# An antibody Fv against the protein component of ribonuclease P

A phenylalanine on a short helix is the landmark of this site, with hydrophobic side chains nearby and basic residues around the rim. The target is the ribonuclease P protein component of a Gammaproteobacteria bacterium. All structures and binding effects described here come from calculation rather than experiment.

Target sequence: MHDSQEQKLEFQLPKRCRLTGSAQFGAVFSQHKKVSNRHFRILVRYKHDQSDSRIGIIVSRRVSRKAVNRNRIKRQLREAFRLNRHKLKNMDLIVIAHRICETATNDELSGSVIKLLRKLES

Starting Fv: VH: EVQLQQSGTVLARPGASVKMSCEASGYTFDLDLIHWLKKRPGQGLEWIGTILPDFGYISYNQRFKGKAKLTAVTSTSTAYMELSSLTNEDSAVYYCTRNDLISSSGPGMDYWGQGTTLTVSS VL: DIQMTQTTSSLSASLGDRVTISCRASQDVRNMLTWYQQKPDGTVKLLIYYGSNLASGVPSRFSGSGSGTDYSLTISNLEQEDVANYFCQQSYSIPKTFGGGTKLEIK

A model of the two together, with the target as the first chain:
Amino acid sequence: MHDSQEQKLEFQLPKRCRLTGSAQFGAVFSQHKKVSNRHFRILVRYKHDQSDSRIGIIVSRRVSRKAVNRNRIKRQLREAFRLNRHKLKNMDLIVIAHRICETATNDELSGSVIKLLRKLES
Amino acid sequence: EVQLQQSGTVLARPGASVKMSCEASGYTFDLDLIHWLKKRPGQGLEWIGTILPDFGYISYNQRFKGKAKLTAVTSTSTAYMELSSLTNEDSAVYYCTRNDLISSSGPGMDYWGQGTTLTVSS
Amino acid sequence: DIQMTQTTSSLSASLGDRVTISCRASQDVRNMLTWYQQKPDGTVKLLIYYGSNLASGVPSRFSGSGSGTDYSLTISNLEQEDVANYFCQQSYSIPKTFGGGTKLEIK
Repeated sequence: MHDSQEQKLEFQLPKRCRLTGSAQFGAVFSQHKKVSNRHFRILVRYKHDQSDSRIGIIVSRRVSRKAVNRNRIKRQLREAFRLNRHKLKNMDLIVIAHRICETATNDELSGSVIKLLRKLES
Repeated sequence: EVQLQQSGTVLARPGASVKMSCEASGYTFDLDLIHWLKKRPGQGLEWIGTILPDFGYISYNQRFKGKAKLTAVTSTSTAYMELSSLTNEDSAVYYCTRNDLISSSGPGMDYWGQGTTLTVSS
Repeated sequence: DIQMTQTTSSLSASLGDRVTISCRASQDVRNMLTWYQQKPDGTVKLLIYYGSNLASGVPSRFSGSGSGTDYSLTISNLEQEDVANYFCQQSYSIPKTFGGGTKLEIK
């Protein structure tokens, strides 16, 4: 059992930890540093107000034409961020998926993004 | 090479609508921002809005909400701007520009279309 | 709206000179300031982003400086190809806004 409703609650990010609206995305697009690997690019904007770190996710139709697959990728990214956000201080992130993510397994997606998030832990 | 090819000069009557195009080539269209700008004689540039194709991110200058509508078609790598309820104040040159999110360059409008001239007269 | 002001609309200088073009914001833009070059043929090139970072392919004789509300573009060792209109743009606040430009001419 379980598990499905508890896992769903554990996988959900609070709204305060998600980038919402054009102003928040626009701020990151306008000022950021970039880190990347074969699966993802992360745009990161450091804040100075001691607010929660937040994530926005971009998975274009070029990565996959199937919505269920794009949503699978997004869920892996949200969960990886949720479990690691205590190590990420005062930053807004936009994670952009590369085309190779289309055929990546859940473990590959999770491991790959966590490796990038570690580069941001300074 | 990156190119932004804009549609030709438009002559329109007050109250009409016009839809102008910006066809992109030489890069991955749906992964970079497209900005739309207005230039009137004797005035500086005005930012109209920004779209990230295929992601659903759209941000408008409040001054142009209801006046301008931004769309994009990724299959033809073309961004569009529709201007409605035209008045003489809409007579201007309109530019589309690219803002690169993928390469190692910083944010900025690194490629510009040649401009579309709109003349609104009775 | 954040107003961007370039007080000098036209500037005349000699080859080899060092010139400085100023841009002032009506409020702090937190280094979210970009400089552009528009050549006489109408083509536009991104020169500087984040106030001081040189864009790819831009000659090192261009530099940006400043913070807060006051920003400058410096061109060292002027060349004929530098004849252009130079304008600033802030991205700190929506709407994005532009300076009126400074036209650089060679004597």

Numbering is sequential along each chain. Antibody residues are marked heavy or light, and unmarked residues belong to the target. At the start, heavy L33, Y57 and L101 surround that phenylalanine, F29. The heavy CDR3 backbone hydrogen-bonds to K34 and R41, while the light chain meets S30, Q31 and H32. Each candidate is built from the running best and compared with it.

(1) With heavy I102L + P107N, computed binding goes up. Heavy L102 keeps the CDR3 backbone hydrogen bond to R41 and adds packing against I96. Where proline only rested on S30, heavy N107 hydrogen-bonds to its backbone and touches H32. Either change could be responsible, and both enter the running best.

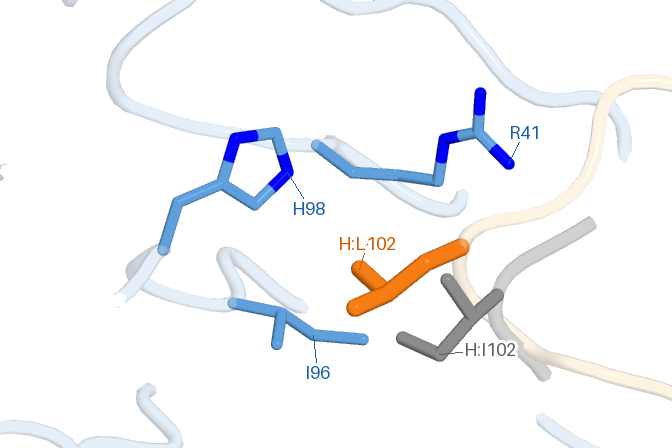
Heavy I102L beside R41, I96 and H98, with the old side chain gray, the new one orange and target residues blue. Throughout, dashed lines are the polar contacts of just the one model drawn; a bond that most other predictions lack is treated as absent in the text.

(2) Heavy F55R leaves computed binding about level. The CDR2 phenylalanine lies against F25, F29 and I58. Arginine retains F25 and I58 and hydrogen-bonds to the I57 backbone, but it loses F29 and brings a positive charge near K74. Gains and costs plausibly cancel, and phenylalanine stays.

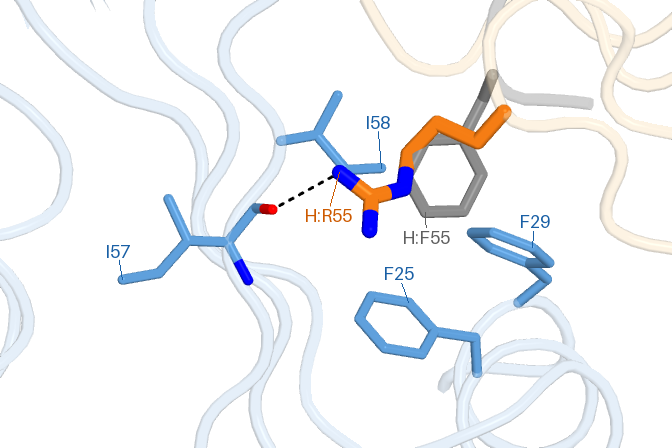
Heavy F55R with F25, F29, I57 and I58.

(3) The candidate carrying light M32F is predicted to bind more tightly. In CDR1, methionine touches Q31 and K33, whereas phenylalanine lies against Q31 and H32. A flat, rigid ring may fit this stretch better than a flexible chain. The mutation is kept.

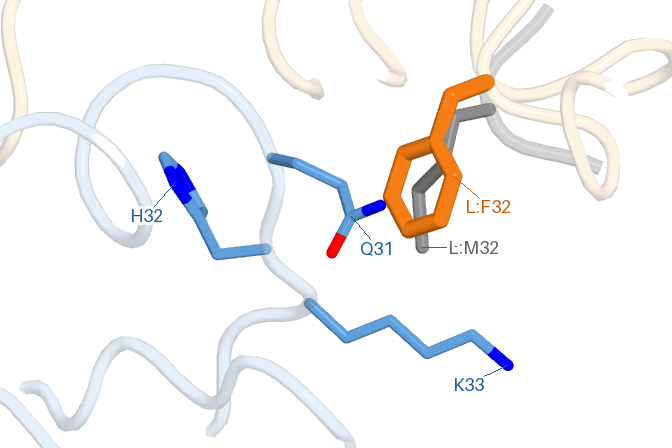
Light M32F with Q31, H32 and K33.

(4) Heavy L52I + light Y92H is far inferior by the score. Heavy position 52, in CDR2, contacts F29 with either side chain. In light CDR3, tyrosine packs against Q31 and bonds to it through its own backbone, while histidine only grazes Q31 and R45. Heavy L101 also leaves I96. The blame cannot be divided, and neither mutation is kept.

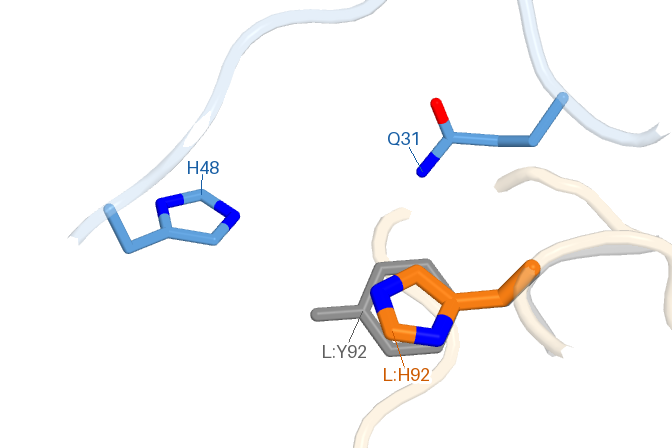
Light Y92H with Q31 and H48.

(5) Light I94L is predicted to be helpful. This CDR3 residue, which touched only S30, now reaches G26 too, and light S91 gains a hydrogen bond to the S30 backbone. Glycine leaves an open patch on the helix that leucine, branching farther from its backbone, seems well shaped to cover. This becomes the running best.

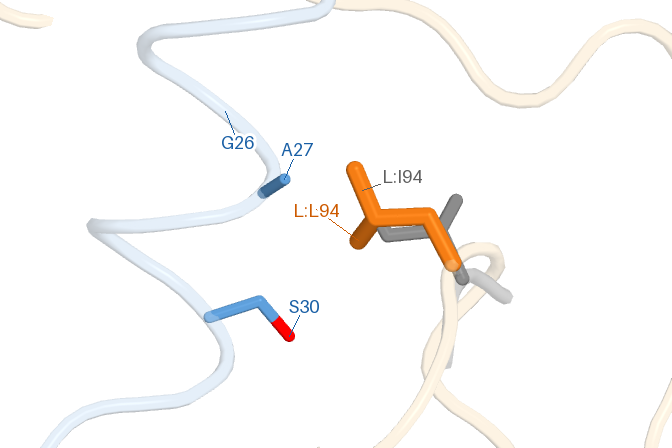
Light I94L with G26, A27 and S30.

(6) Computed binding drops sharply with light L94F. The ring still meets G26 and S30, but heavy T28, Y57 and L102 lose contact with R62, F25 and I96, respectively. The extra bulk may shift the whole Fv, so leucine stays.

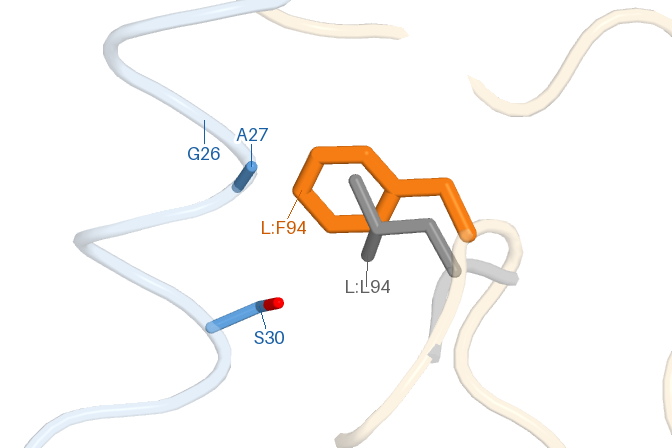
Light L94F with G26, A27 and S30.

(7) Heavy L101F is predicted to be very harmful. It preserves the CDR3 leucine's contacts with F29, I96 and R41, and even adds L43. However, heavy L102 comes away from I96 and heavy N107 loses its hydrogen bond to H32. The ring probably crowds its neighbors, and it is not adopted.

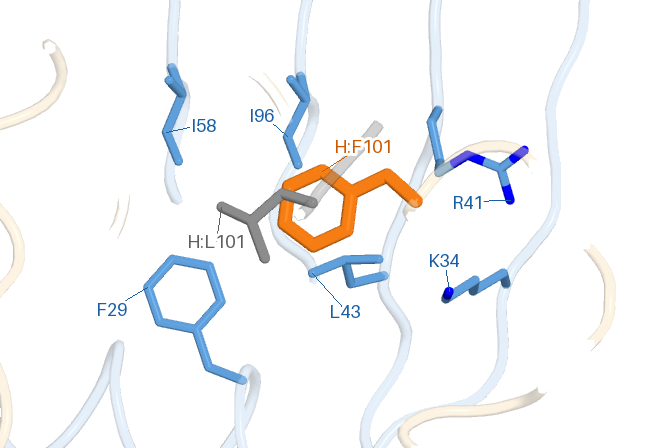
Heavy L101F with F29, K34, R41, L43, I58 and I96.

(8) Light Y92N is predicted to be harmless, with no clear gain. Asparagine replaces the tyrosine's packing and backbone bond with a hydrogen bond of its own to Q31, while heavy D30 loses its salt bridge to R62. The ring appears dispensable if Q31 still has a polar partner. The running best keeps tyrosine.

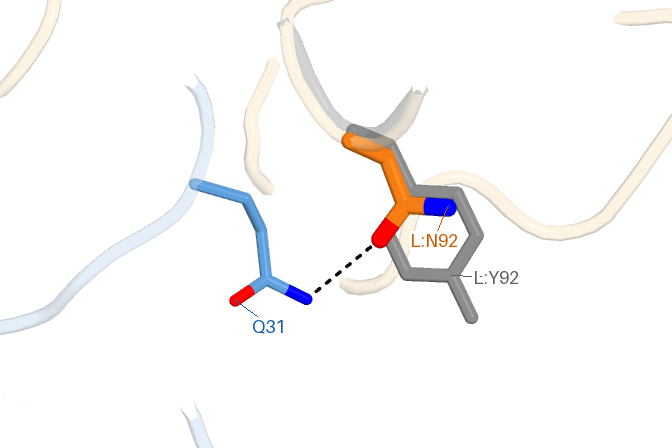
Light Y92N with Q31.

(9) With heavy L33P + L102Y, the Fv is predicted to bind much more weakly. Proline gives up the CDR1 leucine's contact with F29, and heavy L101 loses F29 as well. Heavy Y102 keeps the backbone bond to R41 but rests on H98 instead of I96. Stripping cover from these hydrophobic residues is a likely cost, and the pair is discarded.

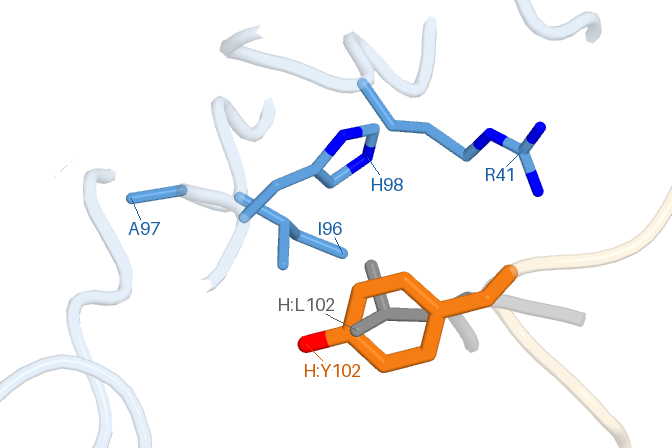
Heavy L102Y with R41, I96, A97 and H98.

(10) Heavy Y57F + light F32K sends computed binding far down. In CDR2, heavy F57 covers S22, F25, G26 and F29 just as tyrosine does. Light K32 keeps Q31 but loses H32, and it adds positive charge facing a basic protein. The lysine is the likelier culprit, though it is not tested alone. Both are dropped.

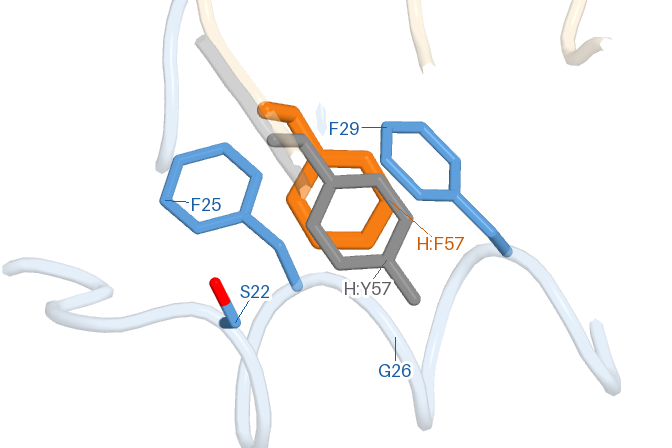
Heavy Y57F with S22, F25, G26 and F29.

(11) Heavy F29L makes little difference to the score. This CDR1 position has no lasting contact with the target as either phenylalanine or leucine, which fits the outcome. The running best is unchanged.

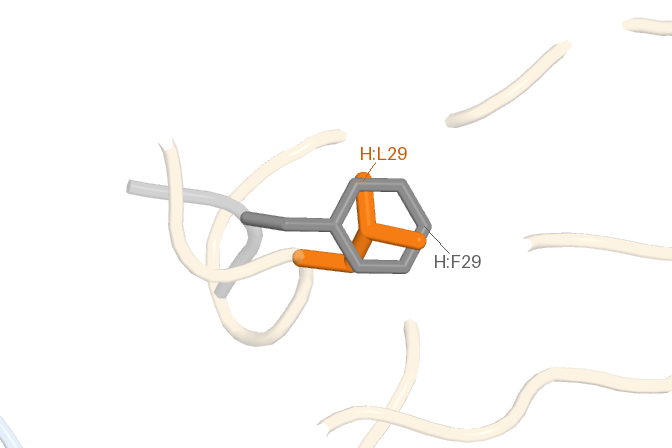
Heavy F29L, with no target residue near enough to be drawn.

(12) Light F32E is predicted to do serious harm. Like lysine, glutamate holds Q31 and loses H32, and light S91 also loses its bond to the S30 backbone. Candidates with either charge fare badly, suggesting that this spot needs nonpolar packing more than a charged partner. Phenylalanine remains.

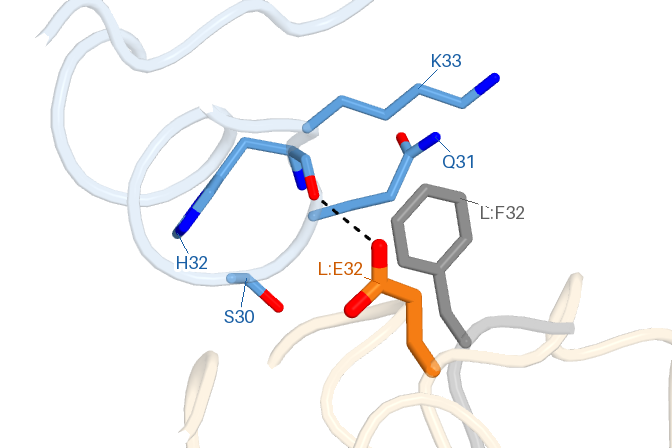
Light F32E with S30, Q31, H32 and K33.

(13) Heavy Y57W + heavy N99E + light F32M scores as markedly inferior. Tryptophan gains hydrogen bonds to S22 but abandons F25. Heavy position 99, previously out of contact, now brushes H32. Methionine still touches Q31 and H32, yet it undoes the helpful mutation of candidate 3, which may explain part of the loss. None is retained.

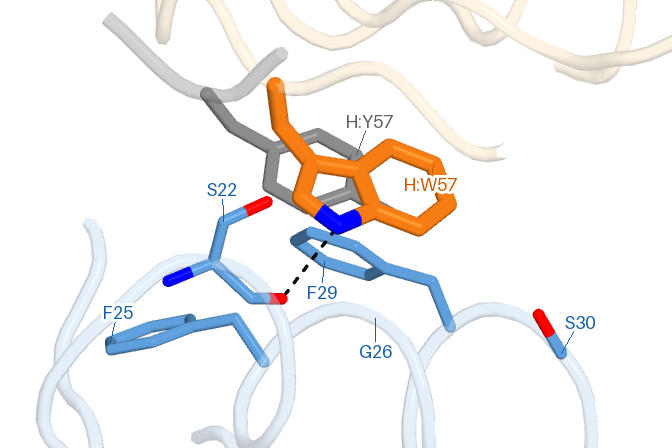
Heavy Y57W with S22, F25, G26, F29 and S30.

(14) Computed binding falls steeply for heavy I58Q + light F32Y + light Y50Q. Heavy position 58 turns a faint contact with S22 into a backbone hydrogen bond. However, light Y32 loses H32, and in CDR2 light Q50 gives up the tyrosine's packing on K33 and merely skims H32. The weakened cover of H32 and K33 may outweigh the new bond, and all three are set aside.

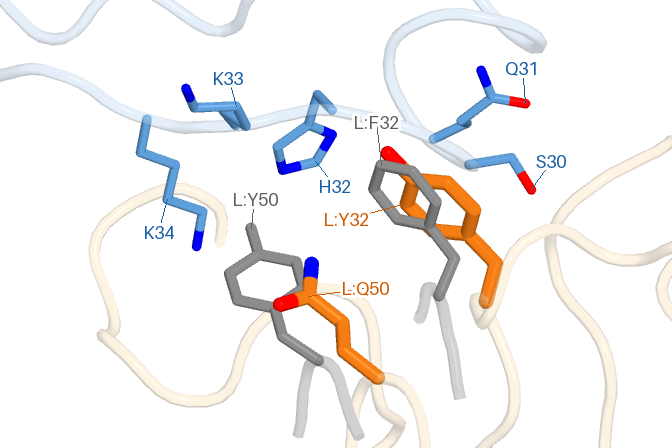
Light F32Y + Y50Q with S30, Q31, H32, K33 and K34.

(15) The heavy L33Y candidate is predicted to bind far more weakly. Tyrosine keeps the packing on F29 and adds a hydrogen bond to its backbone, but heavy Y57 loses S22 and F25, and heavy T28 loses R62. Proline failed to reach F29, and tyrosine may be too large to fit without displacing other contacts. Leucine stays.

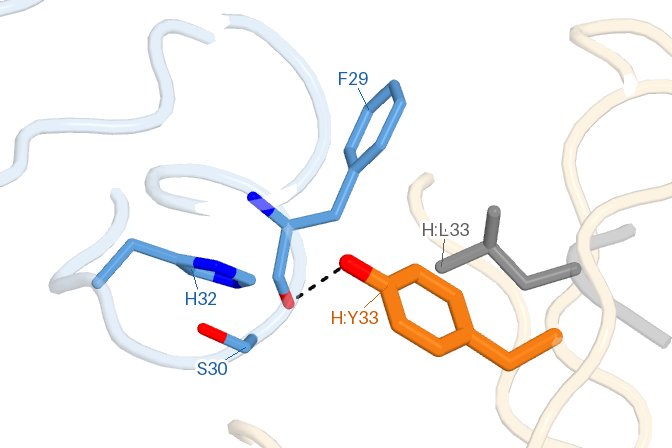
Heavy L33Y with F29, S30 and H32.

(16) Heavy L102V + light Y50F + light Y92F is inferior by the score. All three preserve their packing, against I96, K33 and Q31, respectively. But heavy V102 loses the backbone bond to R41, and light F92 loses the one to Q31. These losses may be the cause, despite a new salt bridge from heavy D100 to K34. The running best stands.

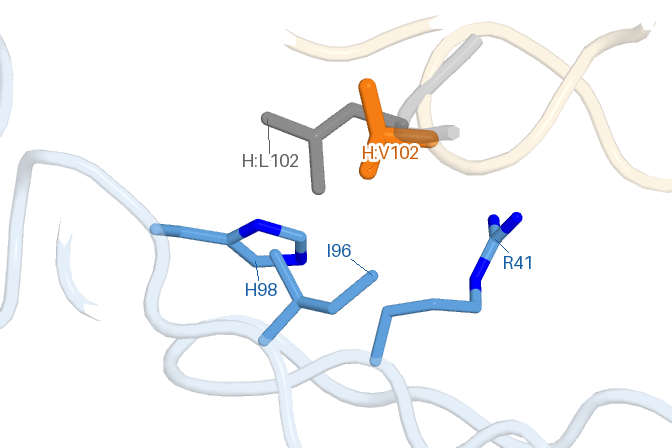
Heavy L102V with R41, I96 and H98.

(17) For heavy D32S + heavy S103G + light N31D, computed binding goes up. Heavy S103 had only a marginal contact with R41, whereas glycine forms backbone hydrogen bonds to both K34 and R41, perhaps because it lets the loop settle closer. The two CDR1 mutations make no stable target contact before or after, so contacts cannot reveal their share. All three are kept.

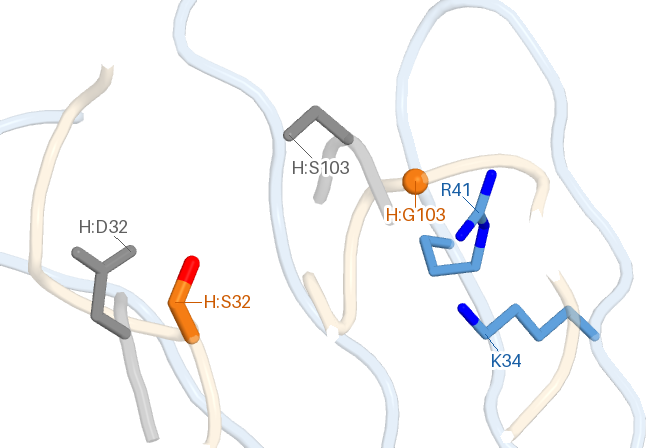
Heavy S103G + D32S with K34 and R41.

Candidate 17 is the best overall, far superior to the start by the score and with a confidently predicted interface. It carries heavy D32S + I102L + S103G + P107N and light N31D + M32F + I94L.

Final Fv: VH: EVQLQQSGTVLARPGASVKMSCEASGYTFDLSLIHWLKKRPGQGLEWIGTILPDFGYISYNQRFKGKAKLTAVTSTSTAYMELSSLTNEDSAVYYCTRNDLLGSSGNGMDYWGQGTTLTVSS VL: DIQMTQTTSSLSASLGDRVTISCRASQDVRDFLTWYQQKPDGTVKLLIYYGSNLASGVPSRFSGSGSGTDYSLTISNLEQEDVANYFCQQSYSLPKTFGGGTKLEIK

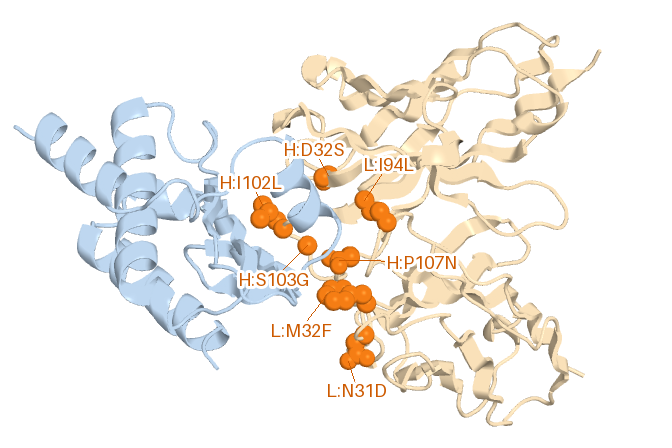
The final complex, with the target pale blue, the Fv pale orange and side chains that differ from the start as orange spheres.

The predictions favor a close hydrophobic fit around F29, with leucines at heavy 33, 52 and 101 and aromatic rings at heavy 55 and 57, although position 55 tolerates arginine. Heavy CDR3 does best when its backbone can bond to K34 and R41, with leucine at 102 against I96, glycine at 103 and asparagine at 107 facing H32. These three preferences all come from combined mutations. At the rim, heavy D30 pairs with R62.

On the light chain, the predictions favor phenylalanine at 32 against Q31 and H32, leucine at 94 beside S30, and tyrosine or asparagine at 92 bonding to Q31. The best design also retains light Y50 against K33. The predictions argue against charge at light 32 and against aromatic replacements for the leucines at heavy 33, heavy 101 and light 94, where the larger side chain comes with lost contacts elsewhere.